Biochemist: The target is a metallo-beta-lactamase domain-containing protein from an Opitutae bacterium, possibly just one domain of it: MDFQPIQITQWVSDKDKLDLFGREVDVLHVPGHCPGNVAFHVPSEGWCFVGDAIFAGSIGRTDLPGGDFATLEKSIKEKLYTLPPATSLHPGHGPDTTVEREMATNPFVPA

The starting binder is an antibody Fv: VH: QVQLKQSGPGLVQPGGSLSITCTVSGFTNDRYTDHWVRQSPGKGLEWLGVIYSDGSADYNTPFTSRLSINKDNSKSQVFFKMNSLQSNDTAIYYCARVDLNLGRIIYYWGQGTLVTVSA VL: DIQMTQSPVILSVSPGERVSFSCRASQSILKNLHWYQQRTNGSPRLLIKYATELVSGIPSRFSGSGSGTDFTLSINSVESEDIADYYCQQAFGYPYTFGAGTKLELK

Predicted structure:
């Protein structure tokens, strides 16, 4: 899938809703890599744009200022792993993956 | 009560094909993967592959050319097919299910299917 | 592929003794290590998940320790029902790989 990340020009918070060309976008607050990190879930398409929270087989760095592994782990488990299993995850870098694949394979955050 | 019931056992001629059906009952969530593992005297426990709920699969490299795993979600069945069997493919073949809500652990195992490859 | 090396091949002990099983991974697997028991003619039975977590329904005499590359399964007072083969398995990545097993037997 060649979808590009949504460009956001406004301040948003957890559980805000946005519109993308007629599609509802749920905003998920996923701190841990940085305090303000957010993900954008598009339920009608089964997409979630996750920035640097999670990658295929990895997670975002938590050792820089503002990062915290326990916080990121909680964000991934509570906000991302709870999405429908077939949901496509689109990281800021690297290949796409799915909720199911990361729950099944991610060595840093088990389900 | 989760149960994984496998078809079999099987006797296969060298060069032949193996098909096993695994039927899952008593499982109630949509966050799982299904795995195949075999156990032989020569190589012990050997992971063969996994199928995801969307029907995509990953295979252990030595088997990629001759193994396919498929599923029918409406029947709660997983299908294992391996071609070009030789004597060293004689083993007990297990289907198994990982409940992802419990972690990446192979918790539920079928009873095993003994497959013997002989002329 | 990640190689899992178990030692020893056979453990012979008397009932009531403490026994330990060793498992070593060829690279760090963090805590992605599971222990299984297999009795004669049985399917594998999960004992310990994620190196240290006792599975519900498994007797408390079983315990696990370790992280990274070196892992230990222990039985603090062996019972006759513990006679079985014991396997470690890494779940860090595919292909999942198993150790060759350690056989526990009574003297």
């Amino acid at each position: 899938m060649d979808f590009q990340p949504i460009q956001i020009t406004q301040w948003v918070s957890d559980k805000d809703k946005l519109d993308l060309f007629g599609r509802e976008v749920d905003v998920l607050h996923v701190p841990g890599h940085c305090p303000g990190n957010v993900a954008f879930h598009v339920p009608s398409e089964g997409w979630c744009f996750v920035g640097d929270a999670i990658f295929a087989g990895s997670i975002g760095r938590t050792d820089l200022p503002g990062g915290d592994f326990a916080t990121l782990e909680k964000s991934i488990k509570e906000k991302l792993y709870t999405l429908p299993p077939a949901t496509s995850l689109h990281p800021g870098h690297g290949p796409d993956t799915t909720v199911e694949r990361e729950m099944a394979t991610n060595p840093f955050v088990p389900a | 009560q989760v149960q994984l019931k496998q078809s079999g056992p099987g006797l296969v001629q060298p060069g032949g094909s193996l098909s096993i059906t695994c039927t899952v009952s008593g499982f109630t969530n949509d966050r799982y993967t299904d795995h195949w593992v075999r156990q032989s005297p020569g190589k012990g426990l050997e992971w063969l592959g996994v199928i995801y709920s969307d029907g995509s699969a990953d295979y252990n490299t030595p088997f990629t050319s001759r193994l396919s795993i498929n599923k029918d979600n409406s029947k709660s069945q997983v299908f294992f097919k391996m071609n070009s069997l030789q004597s060293n493919d004689t083993a007990i073949y297990y289907c198994a299910r990982v409940d992802l809500n419990l972690g990446r652990i192979i918790y539920y195992w079928g009873q095993g299917t003994l497959v013997t490859v002989s002329a | 592929d990640i190689q899992m090396t178990q030692s020893p091949v056979i453990l012979s002990v008397s009932p009531g003794e403490r026994v330990s099983f060793s498992c070593r991974a060829s690279q760090s697997i963090l805590k992605n290590l599971h222990w299984y028991q297999q009795r004669t003619n049985g399917s594998p039975r999960l004992l310990i998940k994620y190196a240290t977590e006792l599975v519900s329904g498994i007797p408390s005499r079983f315990s696990g320790s370790g992280s990274g590359t070196d892992f230990t399964l222990s039985i603090n007072s062996v019972e006759s029902e513990d006679i079985a083969d014991y396997y470690c398995q890494q779940a860090f990545g595919y292909p999942y790989t198993f150790g060759a097993g350690t056989k526990l037997e009574l003297k």

How does it sit?

Structural biologist: Every structure and binding outcome here is a model's prediction, not an experimental finding. Numbering runs sequentially along each chain; binder residues carry VH or VL, and the rest are the target's. VH covers the helix around Glu100 to Thr105, and VH Arg31 reaches the backbone of Tyr81, Thr82 and Leu83. VL lies mainly along the loop bearing Pro107, Phe108 and Pro110.

Biochemist: VH Asp58 forms a salt bridge with Arg101. VH Arg104 rests on Ala104 and Thr105 and hydrogen-bonds to the Asn106 backbone. Does VH D58Y/R104T improve recognition?

Structural biologist: No, predicted recognition is far worse, with no reliable pose. Losing the salt bridge may contribute, though the swaps can't be separated.

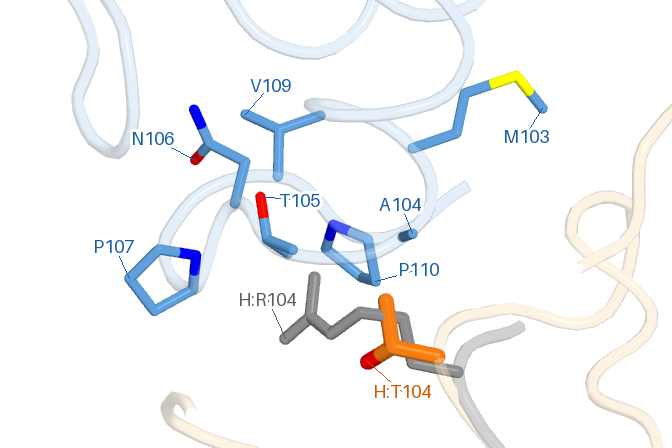
VH R104T overlaid on the starting pose near Ala104 to Asn106, with the old side chain gray, the new orange and target residues blue. These views use one predicted model apiece and draw its polar contacts as dashes; the text follows the consensus of the predictions, so the two can differ.

Biochemist: VH Leu100 lies against Met103 and Ala104, and VL Leu30 against Phe108. Would VH L100Y with VL L30F be a step backward?

Structural biologist: No, more like standing still in the model, so the starting design stays. VH Tyr100 meets Glu100 and Met103, while VL Phe30 finds no lasting contact. New backbone bonds from VH Arg104 may offset lost VL contacts at Pro107 and Pro110.

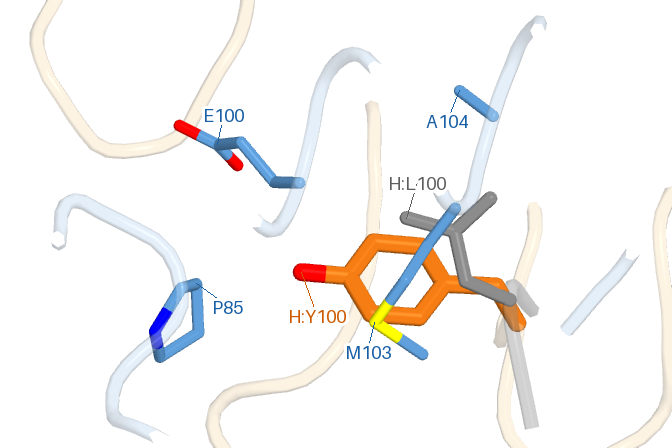
VH L100Y beside Glu100, Met103 and Ala104.

Biochemist: VH Tyr52 leans on Glu100 and Arg101, and VL Tyr96 grazes Ala104. Is VH Y52D with VL Y96S harmful or helpful?

Structural biologist: Very harmful, by prediction; no convincing complex forms. Two rings go, and an acid near Glu100 may be repelled.

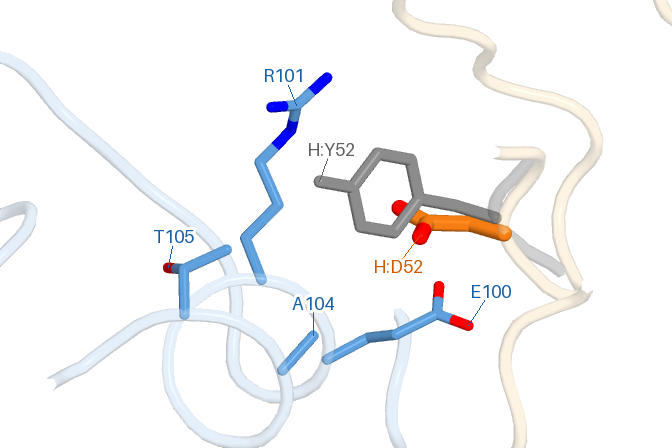
VH Y52D overlaid on the starting pose near Glu100 and Arg101.

Biochemist: At those same two tyrosines, does VH Y52F with VL Y96W improve recognition?

Structural biologist: Yes, predicted recognition improves greatly, and this becomes the current lead. VH Phe52 keeps the Glu100 and Arg101 packing without a hydroxyl, and VL Trp96 makes no consistent target contact. The contacts don't explain the gain.

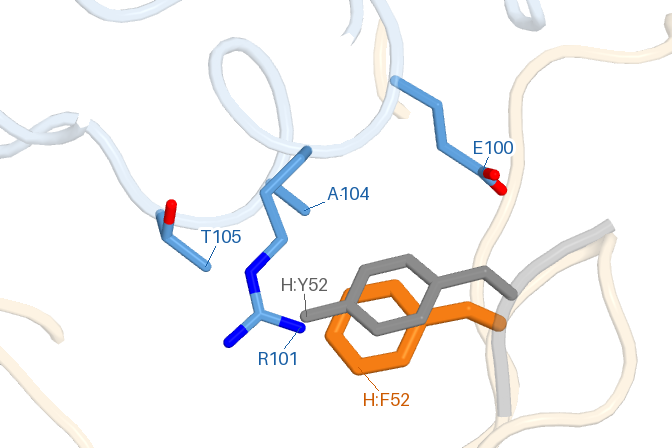
VH Y52F beside Glu100 and Arg101.

Biochemist: VH Gly103 brushes Ala111, and VL Tyr50 sits on Pro110. Would VH G103L with VL Y50M be a step backward?

Structural biologist: Yes, modelled binding worsens sharply. VH Leu103 still only brushes Ala111, VL Met50 leaves Pro110, and VL contacts with Pro107 and Phe108 disappear. Aromatic rings stack well on proline, so the lost ring may matter.

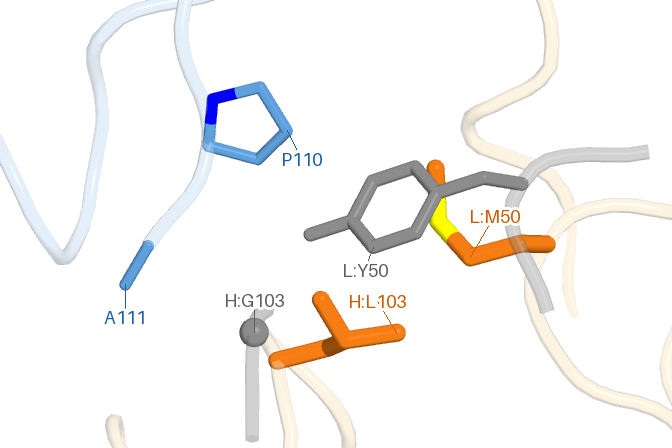
VH G103L and VL Y50M near Pro110 and Ala111.

Biochemist: VH Asp30 touches Pro85, and VH Arg104 still spans Ala104 to Asn106. Is VH D30E/R104W harmful or helpful?

Structural biologist: Very harmful in the model, which finds no dependable pose. A broad, rigid indole may fit poorly where flexible arginine lay.

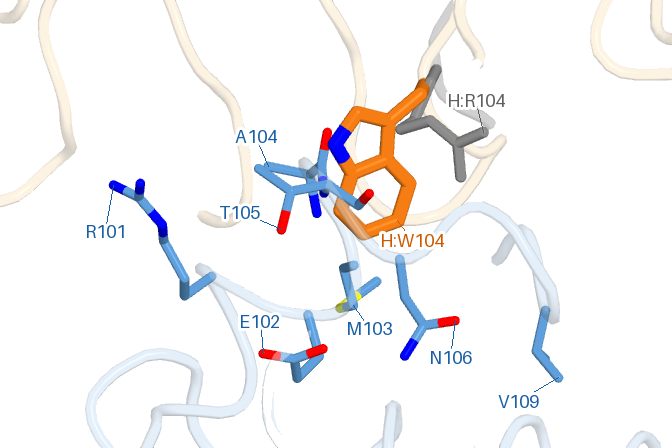
VH R104W overlaid on the lead's pose near Ala104 to Asn106.

Biochemist: VL Asn32 touches Pro107 and hydrogen-bonds to its backbone. Does VL N32L, with VH D30F beside Pro85, improve recognition?

Structural biologist: No, computed recognition falls steeply. VH Phe30 keeps Pro85 and VL Leu32 meets Pro107 and Pro110, but leucine's side chain cannot hydrogen-bond. Packing on Met103 by VH Arg31 and on Phe108 by VL Leu30 also goes. The added hydrophobic surface apparently can't compensate.

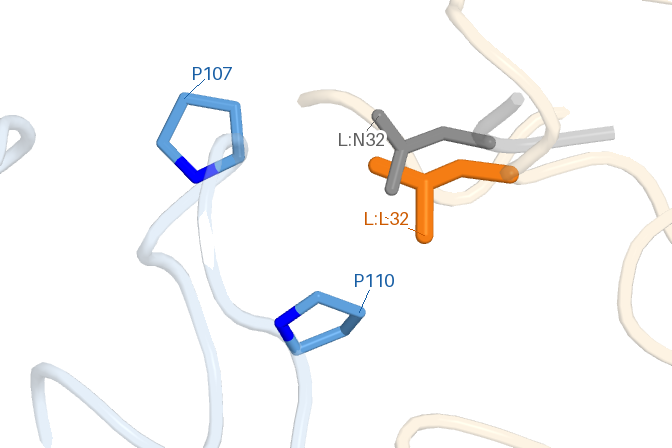
VL N32L beside Pro107 and Pro110.

Biochemist: VH Ser53 hydrogen-bonds to Glu100 through both backbone and side chain. Would VH S53E/L100Y, also replacing the leucine on Met103 and Ala104, be a step backward?

Structural biologist: Yes, a large predicted one, with no settled pose. VH L100Y was tolerated earlier, so suspicion falls on placing an acid against Glu100.

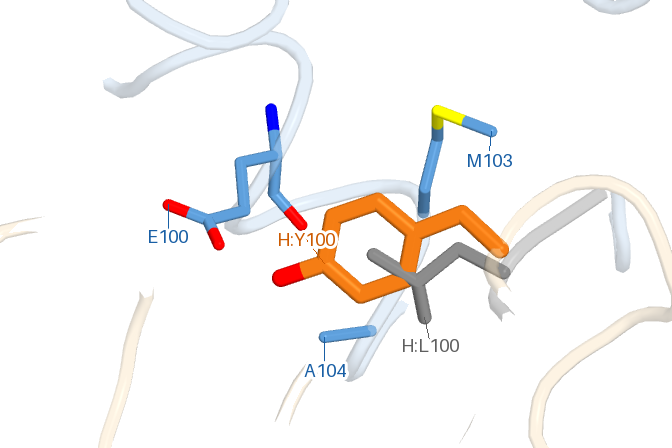
VH L100Y overlaid on the lead's pose near Glu100, Met103 and Ala104.

Biochemist: Is VH D58G with VL Y50L, changing the partners of Arg101 and Pro110, harmful or helpful?

Structural biologist: Very harmful, the model says, and it cannot place the binder reliably. A salt bridge and a stacked ring go together; either loss could be responsible.

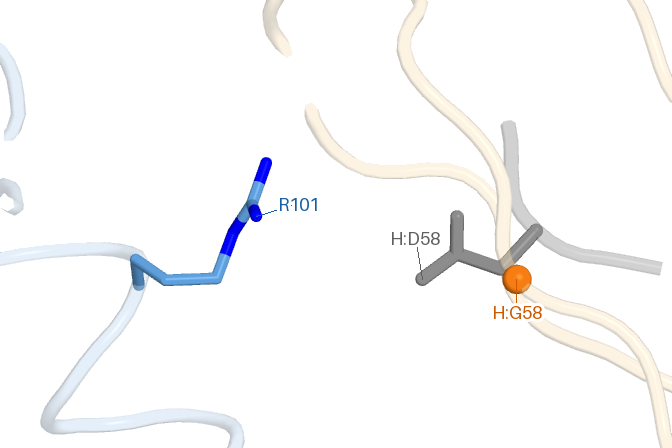
VH D58G beside Arg101.

Biochemist: VL Tyr94 rests on Thr105, which VH Arg104 also touches. Does VH R104D with VL Y94L improve recognition?

Structural biologist: No, predicted recognition is much worse, and the pose is uncertain. An acid may sit badly among backbone carbonyls, and leucine may cover Thr105 less well.

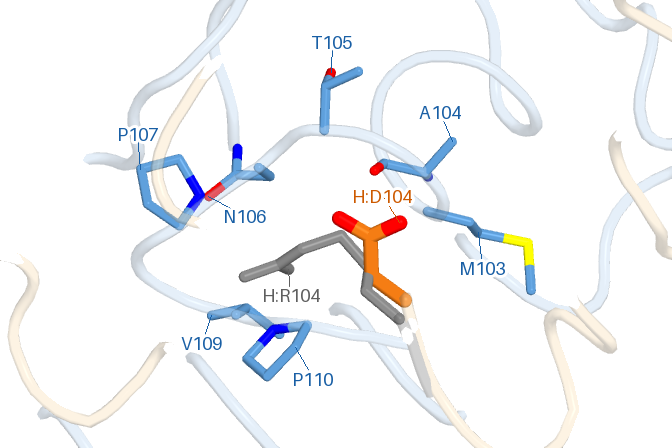
VH R104D near Ala104, Thr105 and Asn106.

Biochemist: Would VH L100M with VL Y94Q, changing the side chains on Met103, Ala104 and Thr105, be a step backward?

Structural biologist: Yes, modelled binding drops heavily, without a credible pose. Both candidates lacking VL Tyr94 fare badly, suggesting its ring matters, though neither isolates it.

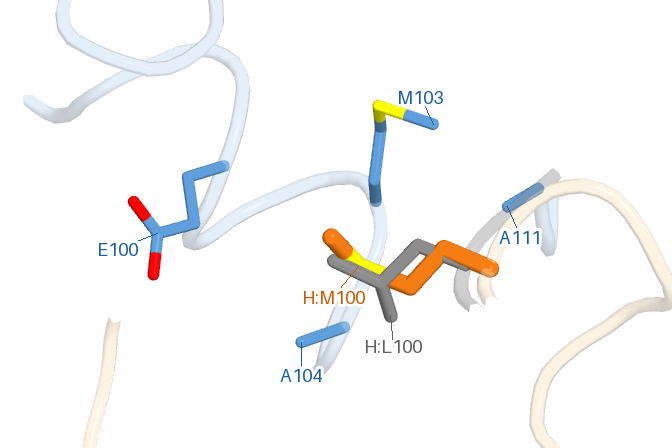
VH L100M near Glu100, Met103 and Ala104.

Biochemist: Returning to the partners of Arg101 and Pro110, is VH D58L with VL Y50F harmful or helpful?

Structural biologist: Harmful by prediction, though less severely. VL Phe50 stays on Pro110, while VH Leu58 loses touch with the target. VH Ser56 picks up a hydrogen bond to Arg101, probably a poor substitute for the salt bridge.

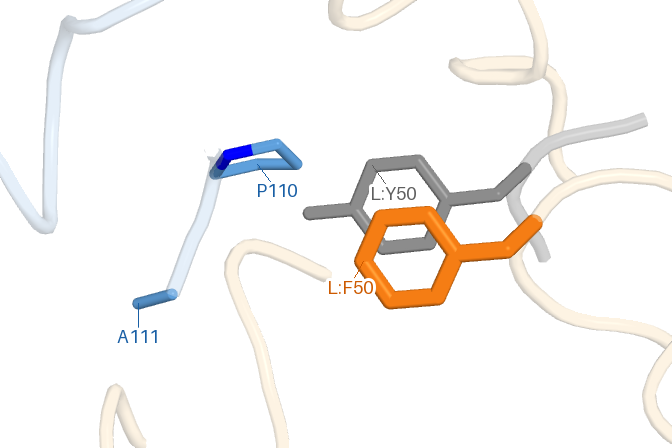
VL Y50F beside Pro110 and Ala111.

Biochemist: VH Tyr32 skims Glu100, and VL Leu30 lies on Phe108. Does VH Y32N with VL L30I improve recognition?

Structural biologist: No, computed recognition is far worse. Both new residues keep the old contacts, so the interface offers no clear explanation.

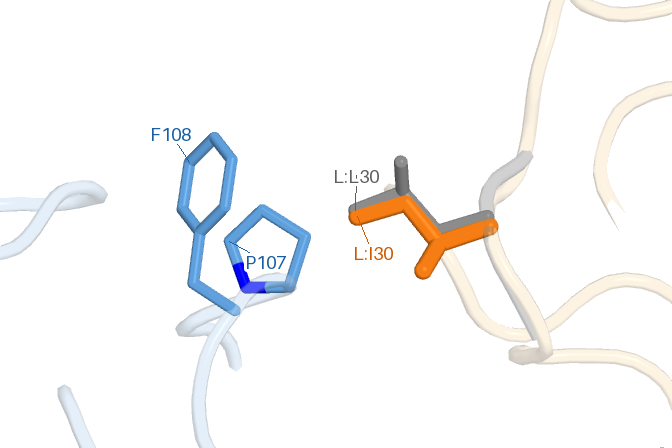
VL L30I beside Pro107 and Phe108.

Biochemist: Would VH L100Y/G103S, at the leucine on Met103 and Ala104 and the glycine near Ala111, be a step backward?

Structural biologist: Yes, predicted binding worsens greatly. VH Tyr100 hydrogen-bonds to Glu100, but VH Ser103 holds no contact, and VH Arg31 loses Thr82 and Met103. Both candidates replacing this glycine suffer, so the loop may need its flexibility.

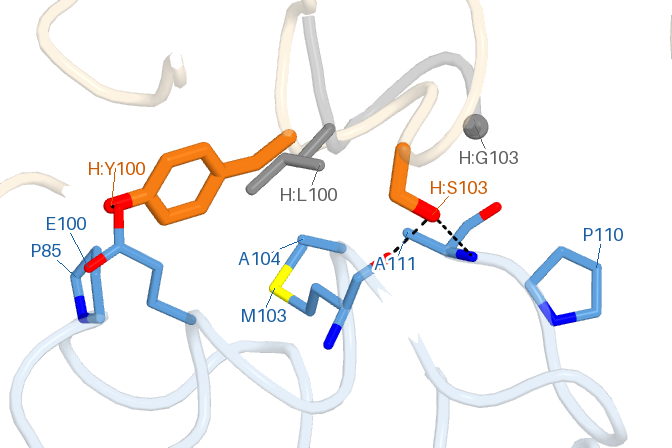
VH L100Y/G103S near Glu100, Met103 and Ala111.

Biochemist: VH Asn29 has no regular target contact, while VH Arg104 reaches Ala104, Thr105 and Asn106. Is VH N29S/R104S harmful or helpful?

Structural biologist: Helpful in the model, and it becomes the current lead. VH Ser104 nestles against Ala104 and hydrogen-bonds to its backbone, although VH Arg31 loses its Thr82 bond. A short polar group may suit this helix end. VH Ser29 makes no steady contact but could contribute indirectly.

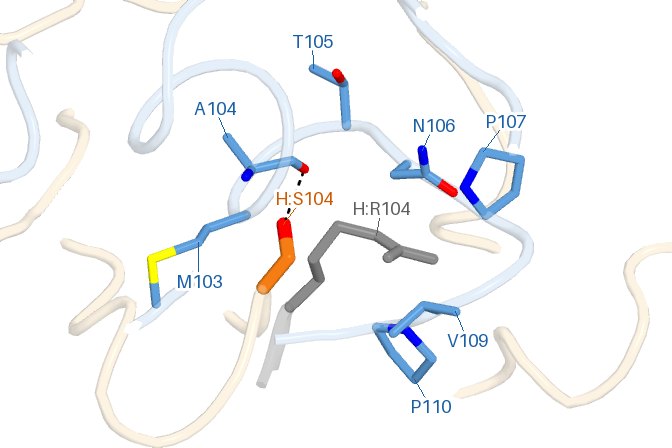
VH R104S near Ala104, Thr105 and Asn106.

Biochemist: VH Asp54 only just reaches Glu100, and VH Ser104 now bonds to Ala104. Does VH D54R/S104Y improve recognition?

Structural biologist: No, predicted recognition is far worse, with no trustworthy pose. Arginine could in principle pair with Glu100, but it might be repelled by Arg101, or the ring might crowd Ala104.

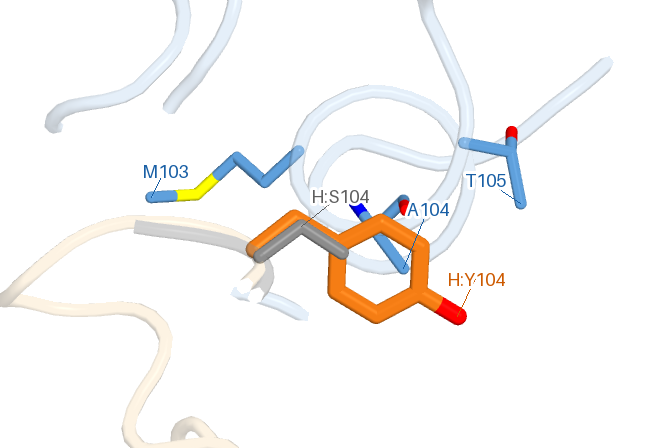
VH S104Y overlaid on the lead's pose near Met103, Ala104 and Thr105.

Biochemist: Would VH S104N with VL Y50F, at the serine on Ala104 and the tyrosine on Pro110, be a step backward?

Structural biologist: No, a predicted step forward, making it the current lead. VH Asn104 keeps the Ala104 contacts and adds a backbone-to-backbone hydrogen bond with Ala111, perhaps securing the target's tail. VL Phe50 holds Pro110, so the hydroxyl seems dispensable. Neither swap can take sole credit.

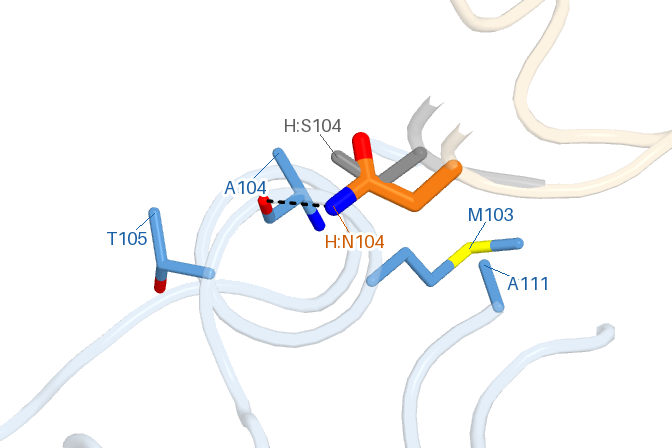
VH S104N beside Ala104 and Ala111.

Biochemist: Which design comes out best?

Structural biologist: That last one, carrying VH N29S/Y52F/R104N and VL Y50F/Y96W. It has a confidently modelled interface and far better predicted binding than the start: VH: QVQLKQSGPGLVQPGGSLSITCTVSGFTSDRYTDHWVRQSPGKGLEWLGVIFSDGSADYNTPFTSRLSINKDNSKSQVFFKMNSLQSNDTAIYYCARVDLNLGNIIYYWGQGTLVTVSA VL: DIQMTQSPVILSVSPGERVSFSCRASQSILKNLHWYQQRTNGSPRLLIKFATELVSGIPSRFSGSGSGTDFTLSINSVESEDIADYYCQQAFGYPWTFGAGTKLELK

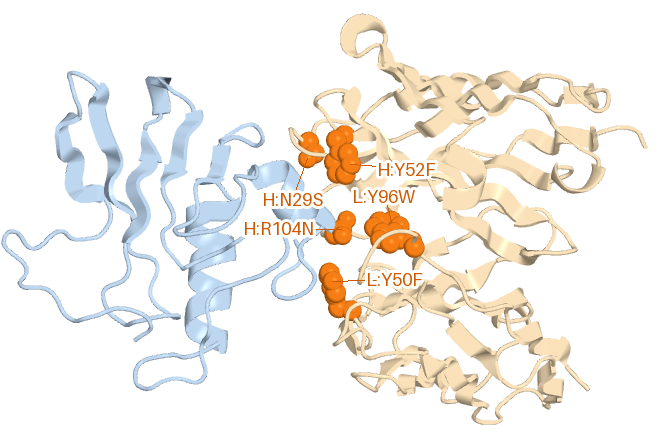
The final complex, with the target pale blue, the binder pale orange and side chains differing from the start as orange spheres.

Biochemist: What does this target want from a binder?

Structural biologist: Along the helix, the predictions favor an acid at VH 58 for Arg101, serine at VH 53 for Glu100, phenylalanine at VH 52, leucine at VH 100 and tyrosine at VL 94. VH 104 does best with a short, neutral hydrogen bonder, asparagine or serine, against the Ala104 backbone. VH Arg31 anchors the backbone of Tyr81 and Leu83. Along the loop, they favor an aromatic ring at VL 50 on Pro110, with VL Asn32 and VL Phe92 at Pro107 and VL Leu30 on Phe108. Tryptophan at VL 96 accompanies the large gain, for unclear reasons.

They disfavor losing the salt bridge, acids at VH 52 or 53, a ring or acid at VH 104, and replacing VH Gly103. Since every candidate pairs two swaps, each single-position preference remains an inference.